# Side-chain replacements in a minibinder against a flagellar assembly protein T domain

The target was a flagellar assembly protein T C-terminal domain-containing protein from unclassified Candidatus Rokubacteria.

Target sequence: MDTTRIVVDLTAADGVRPGTLLSLRRDKIPIVHPVTGEVLGELDEEVATARVTETRAKFSVADVQSVAAGTQIQVKDQVVLK

Starting binder sequence: MSEREARRERRRRARIRRMIEIWRELLAEGFDDDEYYLAFEEDDGSRRLMLAKDLAADLDRLEAEYEALQ

A model of the two together, with the target as the first chain:
């Protein structure tokens, strides 16, 4: 997949404008209770950033700006405001 | 049917409607090549990447589902 364009349902009403950075994050490391073996949660890590290039009434467009070495963005990666 | 289930269903319908509205605006603006990701808010408040082509392939089903819930 060579696609670097992302459309999000965040807009100026959410504080987004051209130049706003988005963090792309991936769930990676389960936090496991050392006694019970219960999965208590997961740590995530940033795999890429994207920069908003335009905002519209109902959505904004961003382009992937950088990707962590040795990885690529994937379906299900989380998008959050940076 | 419980009230909790009814509220969850109303939120799901609202989310589907919003996705369809944004998708149609994207197509009207010339984003019709399906070569991008989407990240729309889920019921839990998170946004996760999906492929635009996967939504496009599912659009008729989603619209039919939305109409059936009206």
């Amino acid at each position: 997949m060579d696609t670097t364009r992302i459309v999000v349902d965040l807009t100026a009403a959410d504080g987004v404008r051209p130049g706003t950075l988005l963090s792309l994050r991936r769930d990676k490391i389960p936090i496991v209770h050392p006694v019970t073996g219960e999965v208590l949660g997961e740590l995530d890590e940033e795999v890429a950033t994207a920069r908003v290039t335009e905002t519209r009434a109902k959505f904004s467009v961003a382009d992937v700006q950088s990707v962590a070495a040795g990885t690529q963005i994937q379906v299900k990666d989380q998008v959050v405001l940076k | 049917m419980s009230e909790r289930e009814a509220r969850r269903e109303r939120r799901r319908r609202a989310r589907i409607r919003r996705m369809i509205e944004i998708w149609r605006e994207l197509l009207a603006e010339g984003f019709d090549d399906d070569e991008y990701y989407l990240a729309f808010e889920e019921d839990d408040g998170s946004r996760r990447l999906m492929l635009a082509k996967d939504l496009a392939a599912d659009l008729d089903r989603l619209e039919a589902e939305y109409e059936a819930l009206q």

All structures and binding effects described here were predicted by computation, not observed in experiments.

## Mutant 1

Tyr37Leu + Leu49Val ranked about level with the starting binder, which remained the template for further replacements. Both positions lay in binder strands and kept their backbone hydrogen bonds to the target. Leu37 still packed against target Ile6 and Ile73, while the shorter Val49 gave up target Ile6 and Val79 and reached Val75. Smaller hydrophobic side chains thus appeared compatible with the strand pairing.

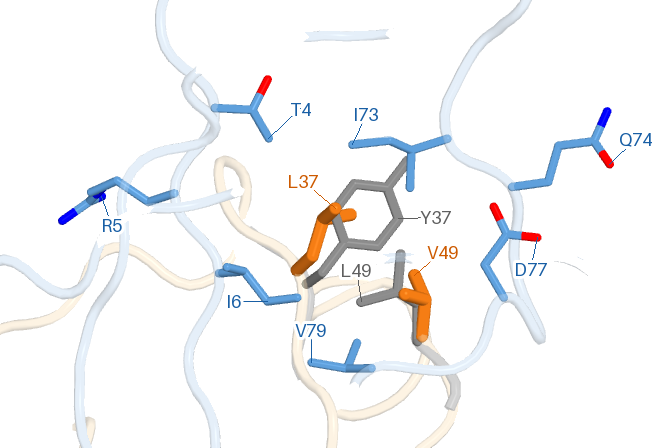
Tyr37Leu + Leu49Val near target Ile6, Ile73 and Val79, with old side chains in gray, new ones in orange and target residues in blue. Here and below, any dashes link polar atoms that lie close in one sampled model; a bond that most other predictions lack is treated as absent in the text.

## Mutant 2

Glu21Ser + Tyr37Phe left predicted affinity essentially unchanged and was not retained. In the binder's first helix, Ser21 formed a hydrogen bond to target Lys58 in place of a salt bridge. Phe37 shifted from target Thr3 to Thr4 but stayed against Ile6 and Ile73. Neither the charge at position 21 nor the tyrosine hydroxyl seemed essential.

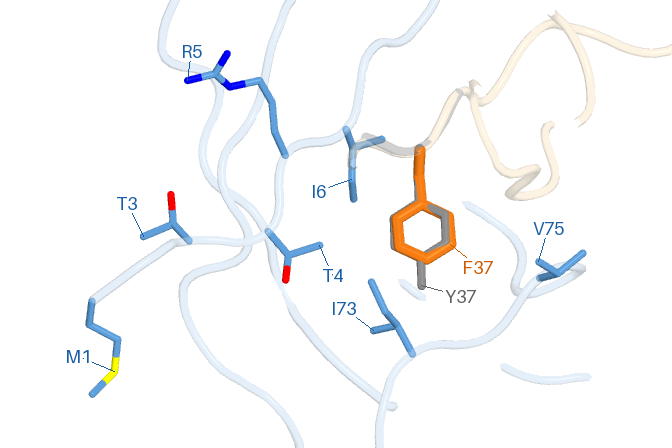
Tyr37Phe beside target Thr3, Thr4, Ile6 and Ile73.

## Mutant 3

With Ser46Tyr + Arg48Asn, the ranking held steady and the template was kept. Tyr46, in a binder loop, lay against target Gln78, which serine had only grazed. In the second strand, Asn48 lost arginine's salt bridge to target Asp27 and retained only packing on Lys76. The gain may have offset the losses, or both may have mattered little.

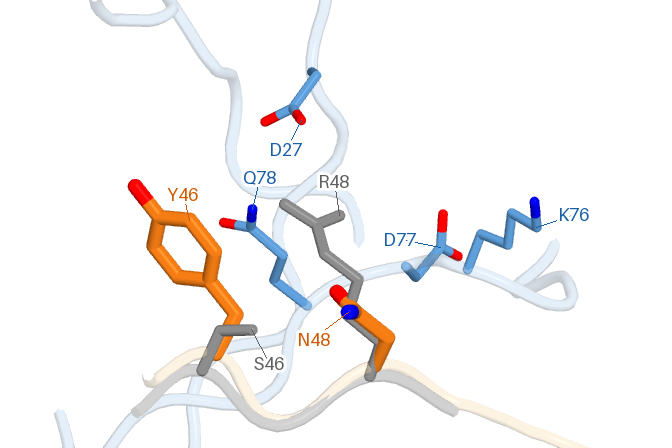
Ser46Tyr + Arg48Asn with target Asp27, Lys76, Asp77 and Gln78.

## Mutant 4

Asp34Glu + Leu38Thr ranked better and became the template. Binder loop residue 34, previously without a stable target contact, now brushed target Met1. In the first strand, Thr38 made less contact with target Val7 than leucine had, while binder Phe40 gained packing on target Val7 and Val8. The smaller threonine may have made room for the ring, although neither replacement was tested alone.

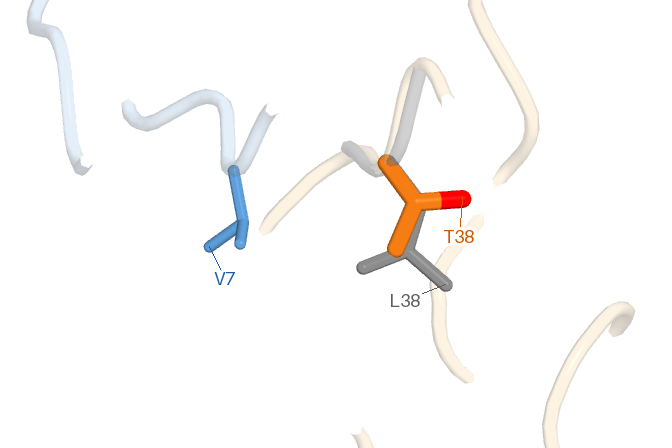
Leu38Thr next to target Val7.

## Mutant 5

For Tyr37Trp + Arg47Ser, predicted affinity fell. Trp37 spread further over the target, adding Ile6, Gln74 and Val75 to its contacts. Ser47, in a binder loop, kept the backbone pairing with target Val79 but lost arginine's salt bridge to Asp9 and its packing on Leu10. These losses plausibly outweighed the added surface, though the bulky indole could have carried its own cost.

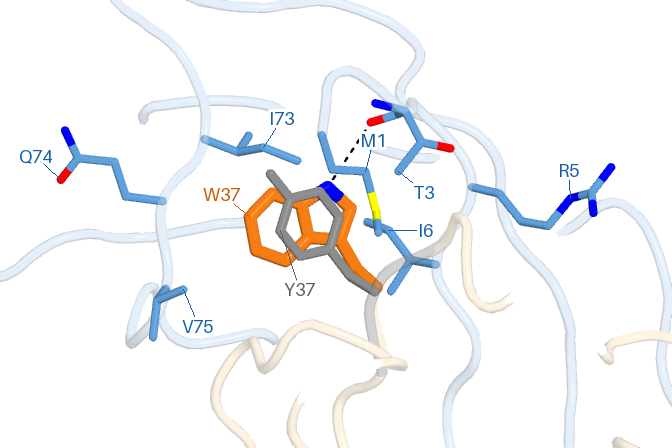
Tyr37Trp among target Thr3, Ile6, Ile73, Gln74 and Val75.

## Mutant 6

Glu35Asp + Phe40Pro + Arg47Glu, all in binder loops, ranked far worse. Pro40 lost the ring's packing on target Val7 and Val8 and scarcely reached Asp9. Glu47 placed a negative charge beside that same aspartate, where arginine had formed a salt bridge. Lost packing and charge repulsion probably overwhelmed any benefit from a new salt bridge between binder Asp35 and target Arg5.

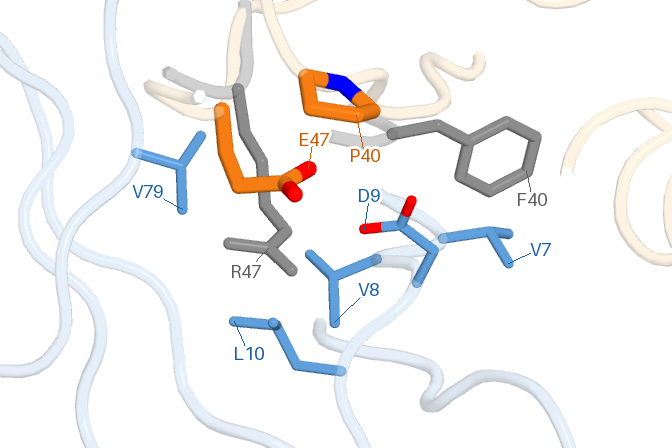
Phe40Pro + Arg47Glu with target Val7, Val8, Asp9 and Leu10.

## Mutant 7

Glu35Tyr + Tyr37Ala made no appreciable difference to the ranking, so the template stood. Binder Tyr35 traded a hydrogen bond to target Thr3 for packing on Asp2 and backbone pairing with Thr4 and Arg5. Ala37 lost packing on target Thr3 and Ile73 yet kept its backbone hydrogen bonds. Position 37 may have contributed mainly through its backbone, unless Tyr35 compensated for the missing ring.

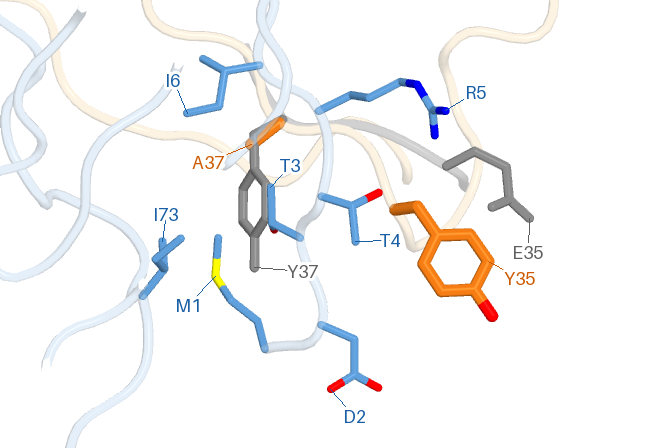
Glu35Tyr + Tyr37Ala alongside target Asp2, Thr3, Thr4, Arg5 and Ile73.

## Mutant 8

Thr38Leu + Glu41Gln + Asp43Glu ranked worse than the template. The restored Leu38 again lay against target Val7, and binder Phe40 lost its contacts with target Val7 and Val8. In the following loop, Gln41 removed a like charge near target Asp9 while keeping its backbone hydrogen bond, and residue 43 stayed off the interface. The pattern supported competition between binder Leu38 and Phe40, without excluding effects of the loop replacements.

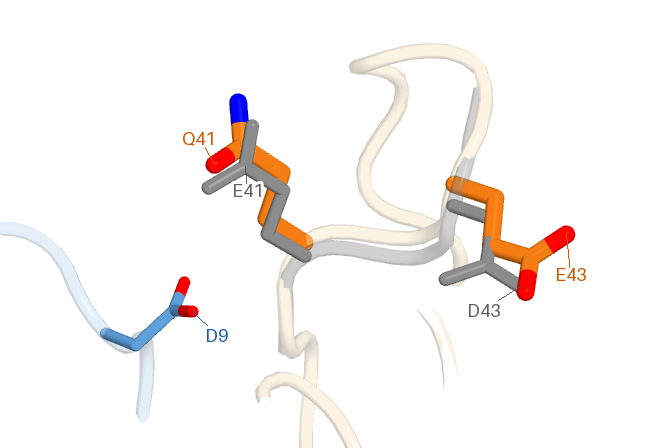
Glu41Gln + Asp43Glu shown with target Asp9.

## Mutant 9

With Glu25Asp + Tyr36Arg + Phe40Leu, predicted affinity fell sharply. The shorter Asp25, in the first helix, hardly reached target Phe59, against which glutamate had rested. Binder Tyr36 had covered target Arg5 and Val7, whereas Arg36 lost Val7 and set a positive charge beside Arg5. Leu40 also lost target Val7. Repulsion and thinner hydrophobic packing were both likely causes, but their shares could not be separated.

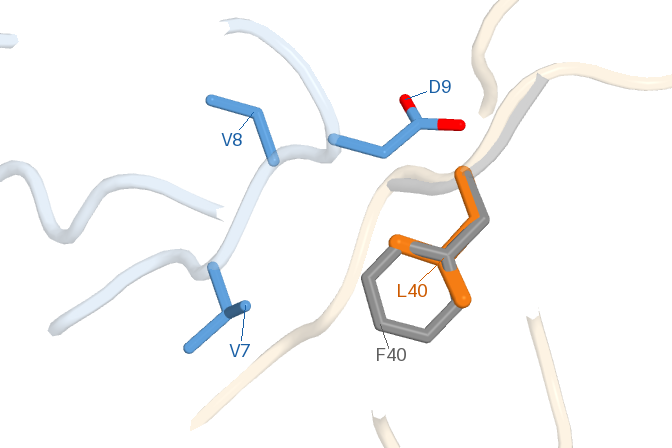
Phe40Leu beside target Val7, Val8 and Asp9.

## Mutant 10

The combination Glu21Arg + Arg47Glu + Arg48Leu ranked worse. The replacements removed salt bridges to target Lys58, Asp9 and Asp27, respectively, and binder Glu47 again confronted Asp9 with a like charge. Because the bridges from positions 21 and 48 had been lost without evident cost in mutants 2 and 3, position 47 was the likeliest source of the decline.

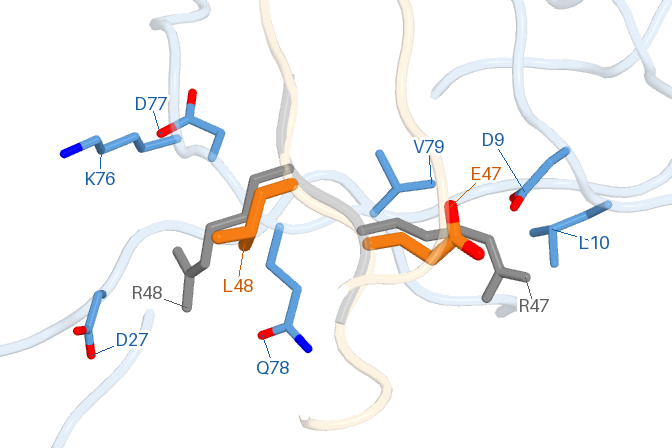
Arg47Glu + Arg48Leu with target Asp9, Asp27, Lys76, Gln78 and Val79.

## Mutant 11

Glu29Phe + Asp33Val lowered predicted affinity. In the first helix, Phe29 packed against target Glu54 and Arg56 but could not reproduce glutamate's salt bridge to Arg56. Binder loop residue 33 had no persistent target contact in either template or mutant. An aromatic ring seemed a poor substitute for a carboxylate on this charged patch, although Val33 might also have disturbed its loop.

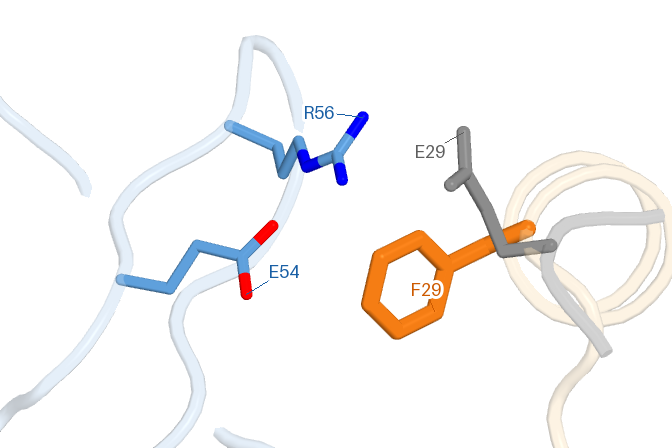
Glu29Phe near target Glu54 and Arg56.

## Mutant 12

Phe40Val + Leu51Val ranked below the template. Val40 still touched target Asp9 but no longer reached Val7 or Val8, and Val51, in the second strand, kept only a glancing contact with target Val75. Both replacements shortened a hydrophobic side chain, so reduced burial of the target's valines was a reasonable explanation.

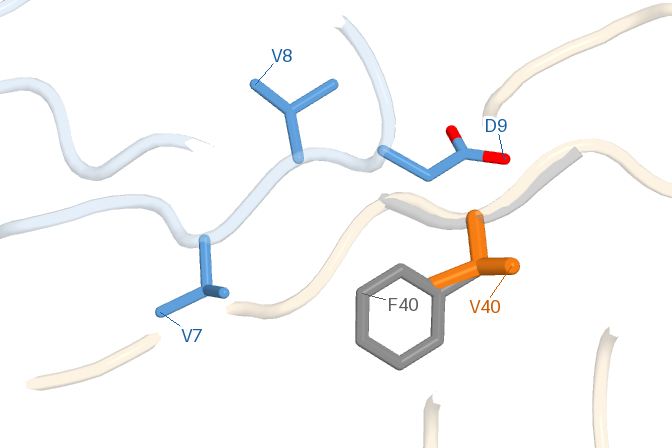
Phe40Val with target Val7, Val8 and Asp9.

## Mutant 13

With Arg11Glu + Tyr37Leu + Phe40Tyr, predicted affinity rose, and all three replacements entered the template. Leu37 kept the strand pairing and contact with target Thr3, exchanging Ile73 for Met1 and Ile6. Tyr40 preserved the ring's packing on target Val7, Val8 and Asp9, and helix residue 11 made no lasting target contact before or after. The contacts did not clearly explain the gain, particularly as Tyr37Leu had also featured in the neutral mutant 1.

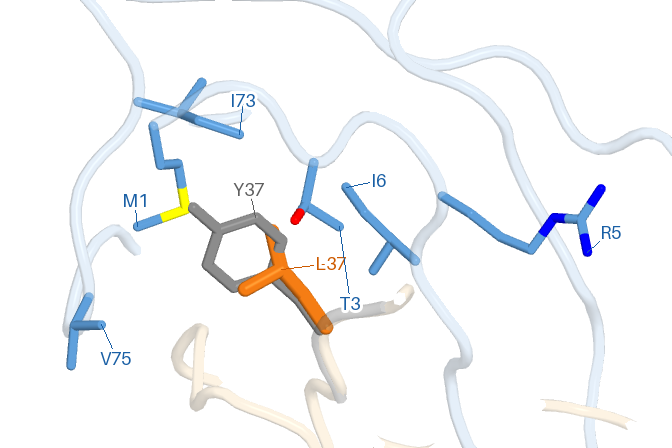
Tyr37Leu among target Met1, Thr3, Ile6 and Ile73.

## Mutant 14

Ile22Lys + Leu49Glu ranked far worse than the new template. The mutant could not be placed reliably on the target, so its contacts were unknown. In the template, helix residue Ile22 had rested on target Lys58 and Phe59, and Leu49 on target Ile6, Ile73, Asp77 and Val79. Each replacement brought a charge into a largely nonpolar contact bordered by a like charge, which probably disfavored the complex.

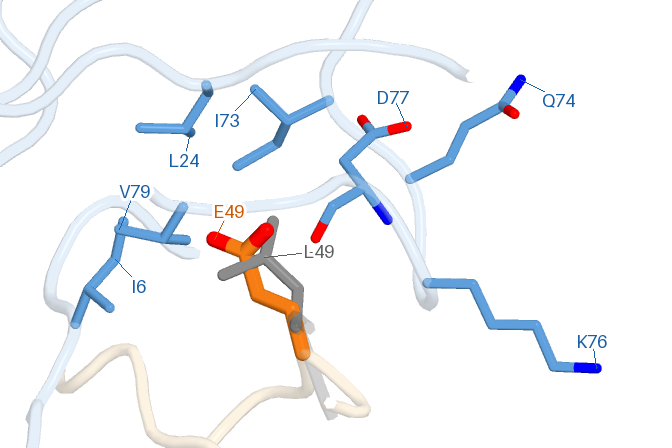
Leu49Glu, overlaid on the template's pose, with target Ile6, Ile73, Asp77 and Val79.

## Mutant 15

Glu29Lys + Arg47Leu produced a large fall in predicted affinity. Binder Lys29 turned the salt bridge with target Arg56 into a pairing of positive charges. Leu47 kept its contacts with target Leu10 and Val79 but lost the bridge to Asp9. New bridges from binder Arg18 to target Asp9 and from binder Glu35 to target Arg5 apparently could not make up for the original pairs.

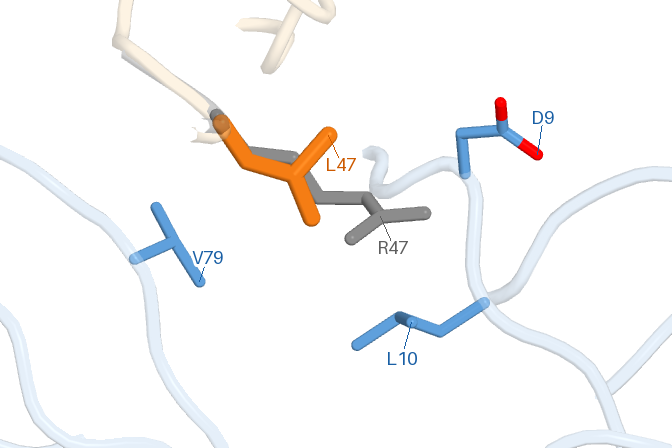
Arg47Leu beside target Asp9, Leu10 and Val79.

## Mutant 16

Ile22Leu + Leu49Tyr ranked much worse, and no dependable binding geometry emerged. The hydrophobic site around target Ile6, Ile73 and Val79 had accepted leucine or valine at binder position 49, so tyrosine may have been too large or too polar. However, binder Ile22 had changed both here and in mutant 14, and disturbed packing on target Phe59 remained an alternative explanation.

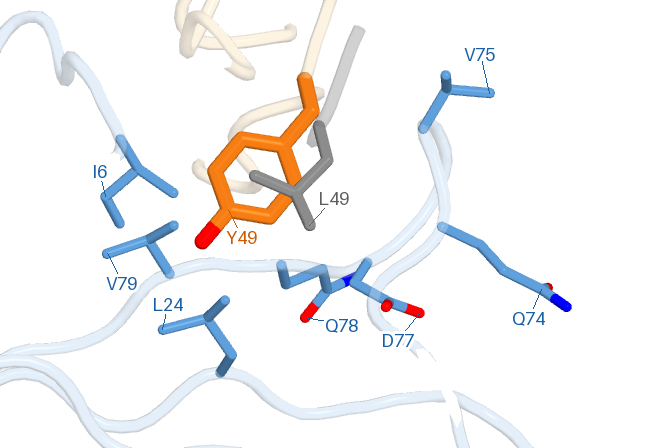
Leu49Tyr with target Ile6, Leu24, Val75, Asp77 and Val79.

## Mutant 17

For Glu41Met + Arg47Lys, predicted affinity fell steeply. Met41 lost the backbone hydrogen bond to target Asp9, whereas Lys47 retained arginine's contacts, including the salt bridge. Further away, binder Leu37 lost its backbone pairing with target Arg5 and its packing on Ile6. The binder's fit along this target strand may have loosened, and a positive charge at position 47 was not enough to prevent the decline.

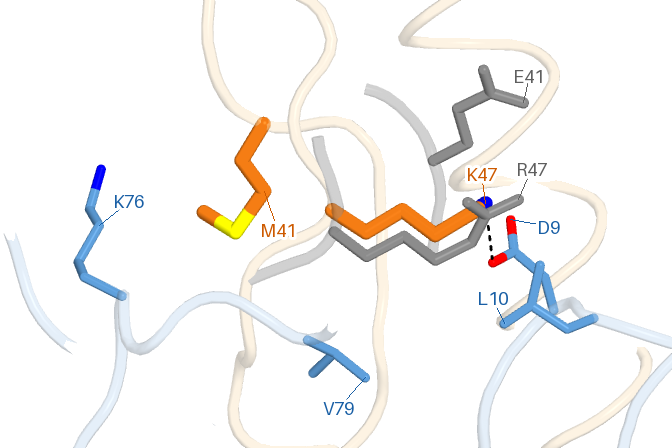
Glu41Met + Arg47Lys near target Asp9, Leu10, Lys76 and Val79.

## Final design and target preferences

The best design was mutant 13, which carried Arg11Glu + Asp34Glu + Tyr37Leu + Leu38Thr + Phe40Tyr. It ranked far better than the starting binder, and its interface was predicted with confidence.

Final binder sequence: MSEREARRERERRARIRRMIEIWRELLAEGFDDEEYLTAYEEDDGSRRLMLAKDLAADLDRLEAEYEALQ

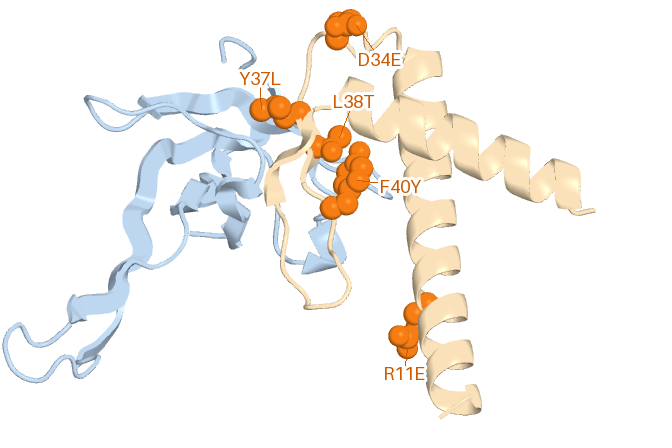
The final complex, with the target in pale blue, the binder in pale orange and side chains that differ from the start as orange spheres.

The predictions favored a binder that paired its backbone with two stretches of the target: binder residues 37 and 39 with target Arg5 and Val7, and binder residues 47 and 49 with target Lys76, Asp77 and Val79. Around target Val7, they favored an aromatic ring at binder position 40, together with Tyr36 and a small threonine at 38. Binder Leu49 occupied the hydrophobic site by target Ile6 and Ile73, while binder Ile22, Glu25 and Leu26 covered target Phe59. The preferred polar contacts joined binder Arg47 and the Glu41 backbone to target Asp9, and binder Glu29 to target Arg56. Position 37 was permissive, accepting tyrosine, phenylalanine, leucine or alanine, and the salt bridges from positions 21 and 48 appeared dispensable.

The predictions disfavored binders that placed like charges at positions 29, 36 or 47 opposite target Arg56, Arg5 or Asp9, respectively. Designs also ranked worse when they replaced Arg47 or Ile22, removed the ring at 40, or put a charged or bulky aromatic residue at 49. Since every mutant combined several replacements, these preferences for individual positions remained inferences.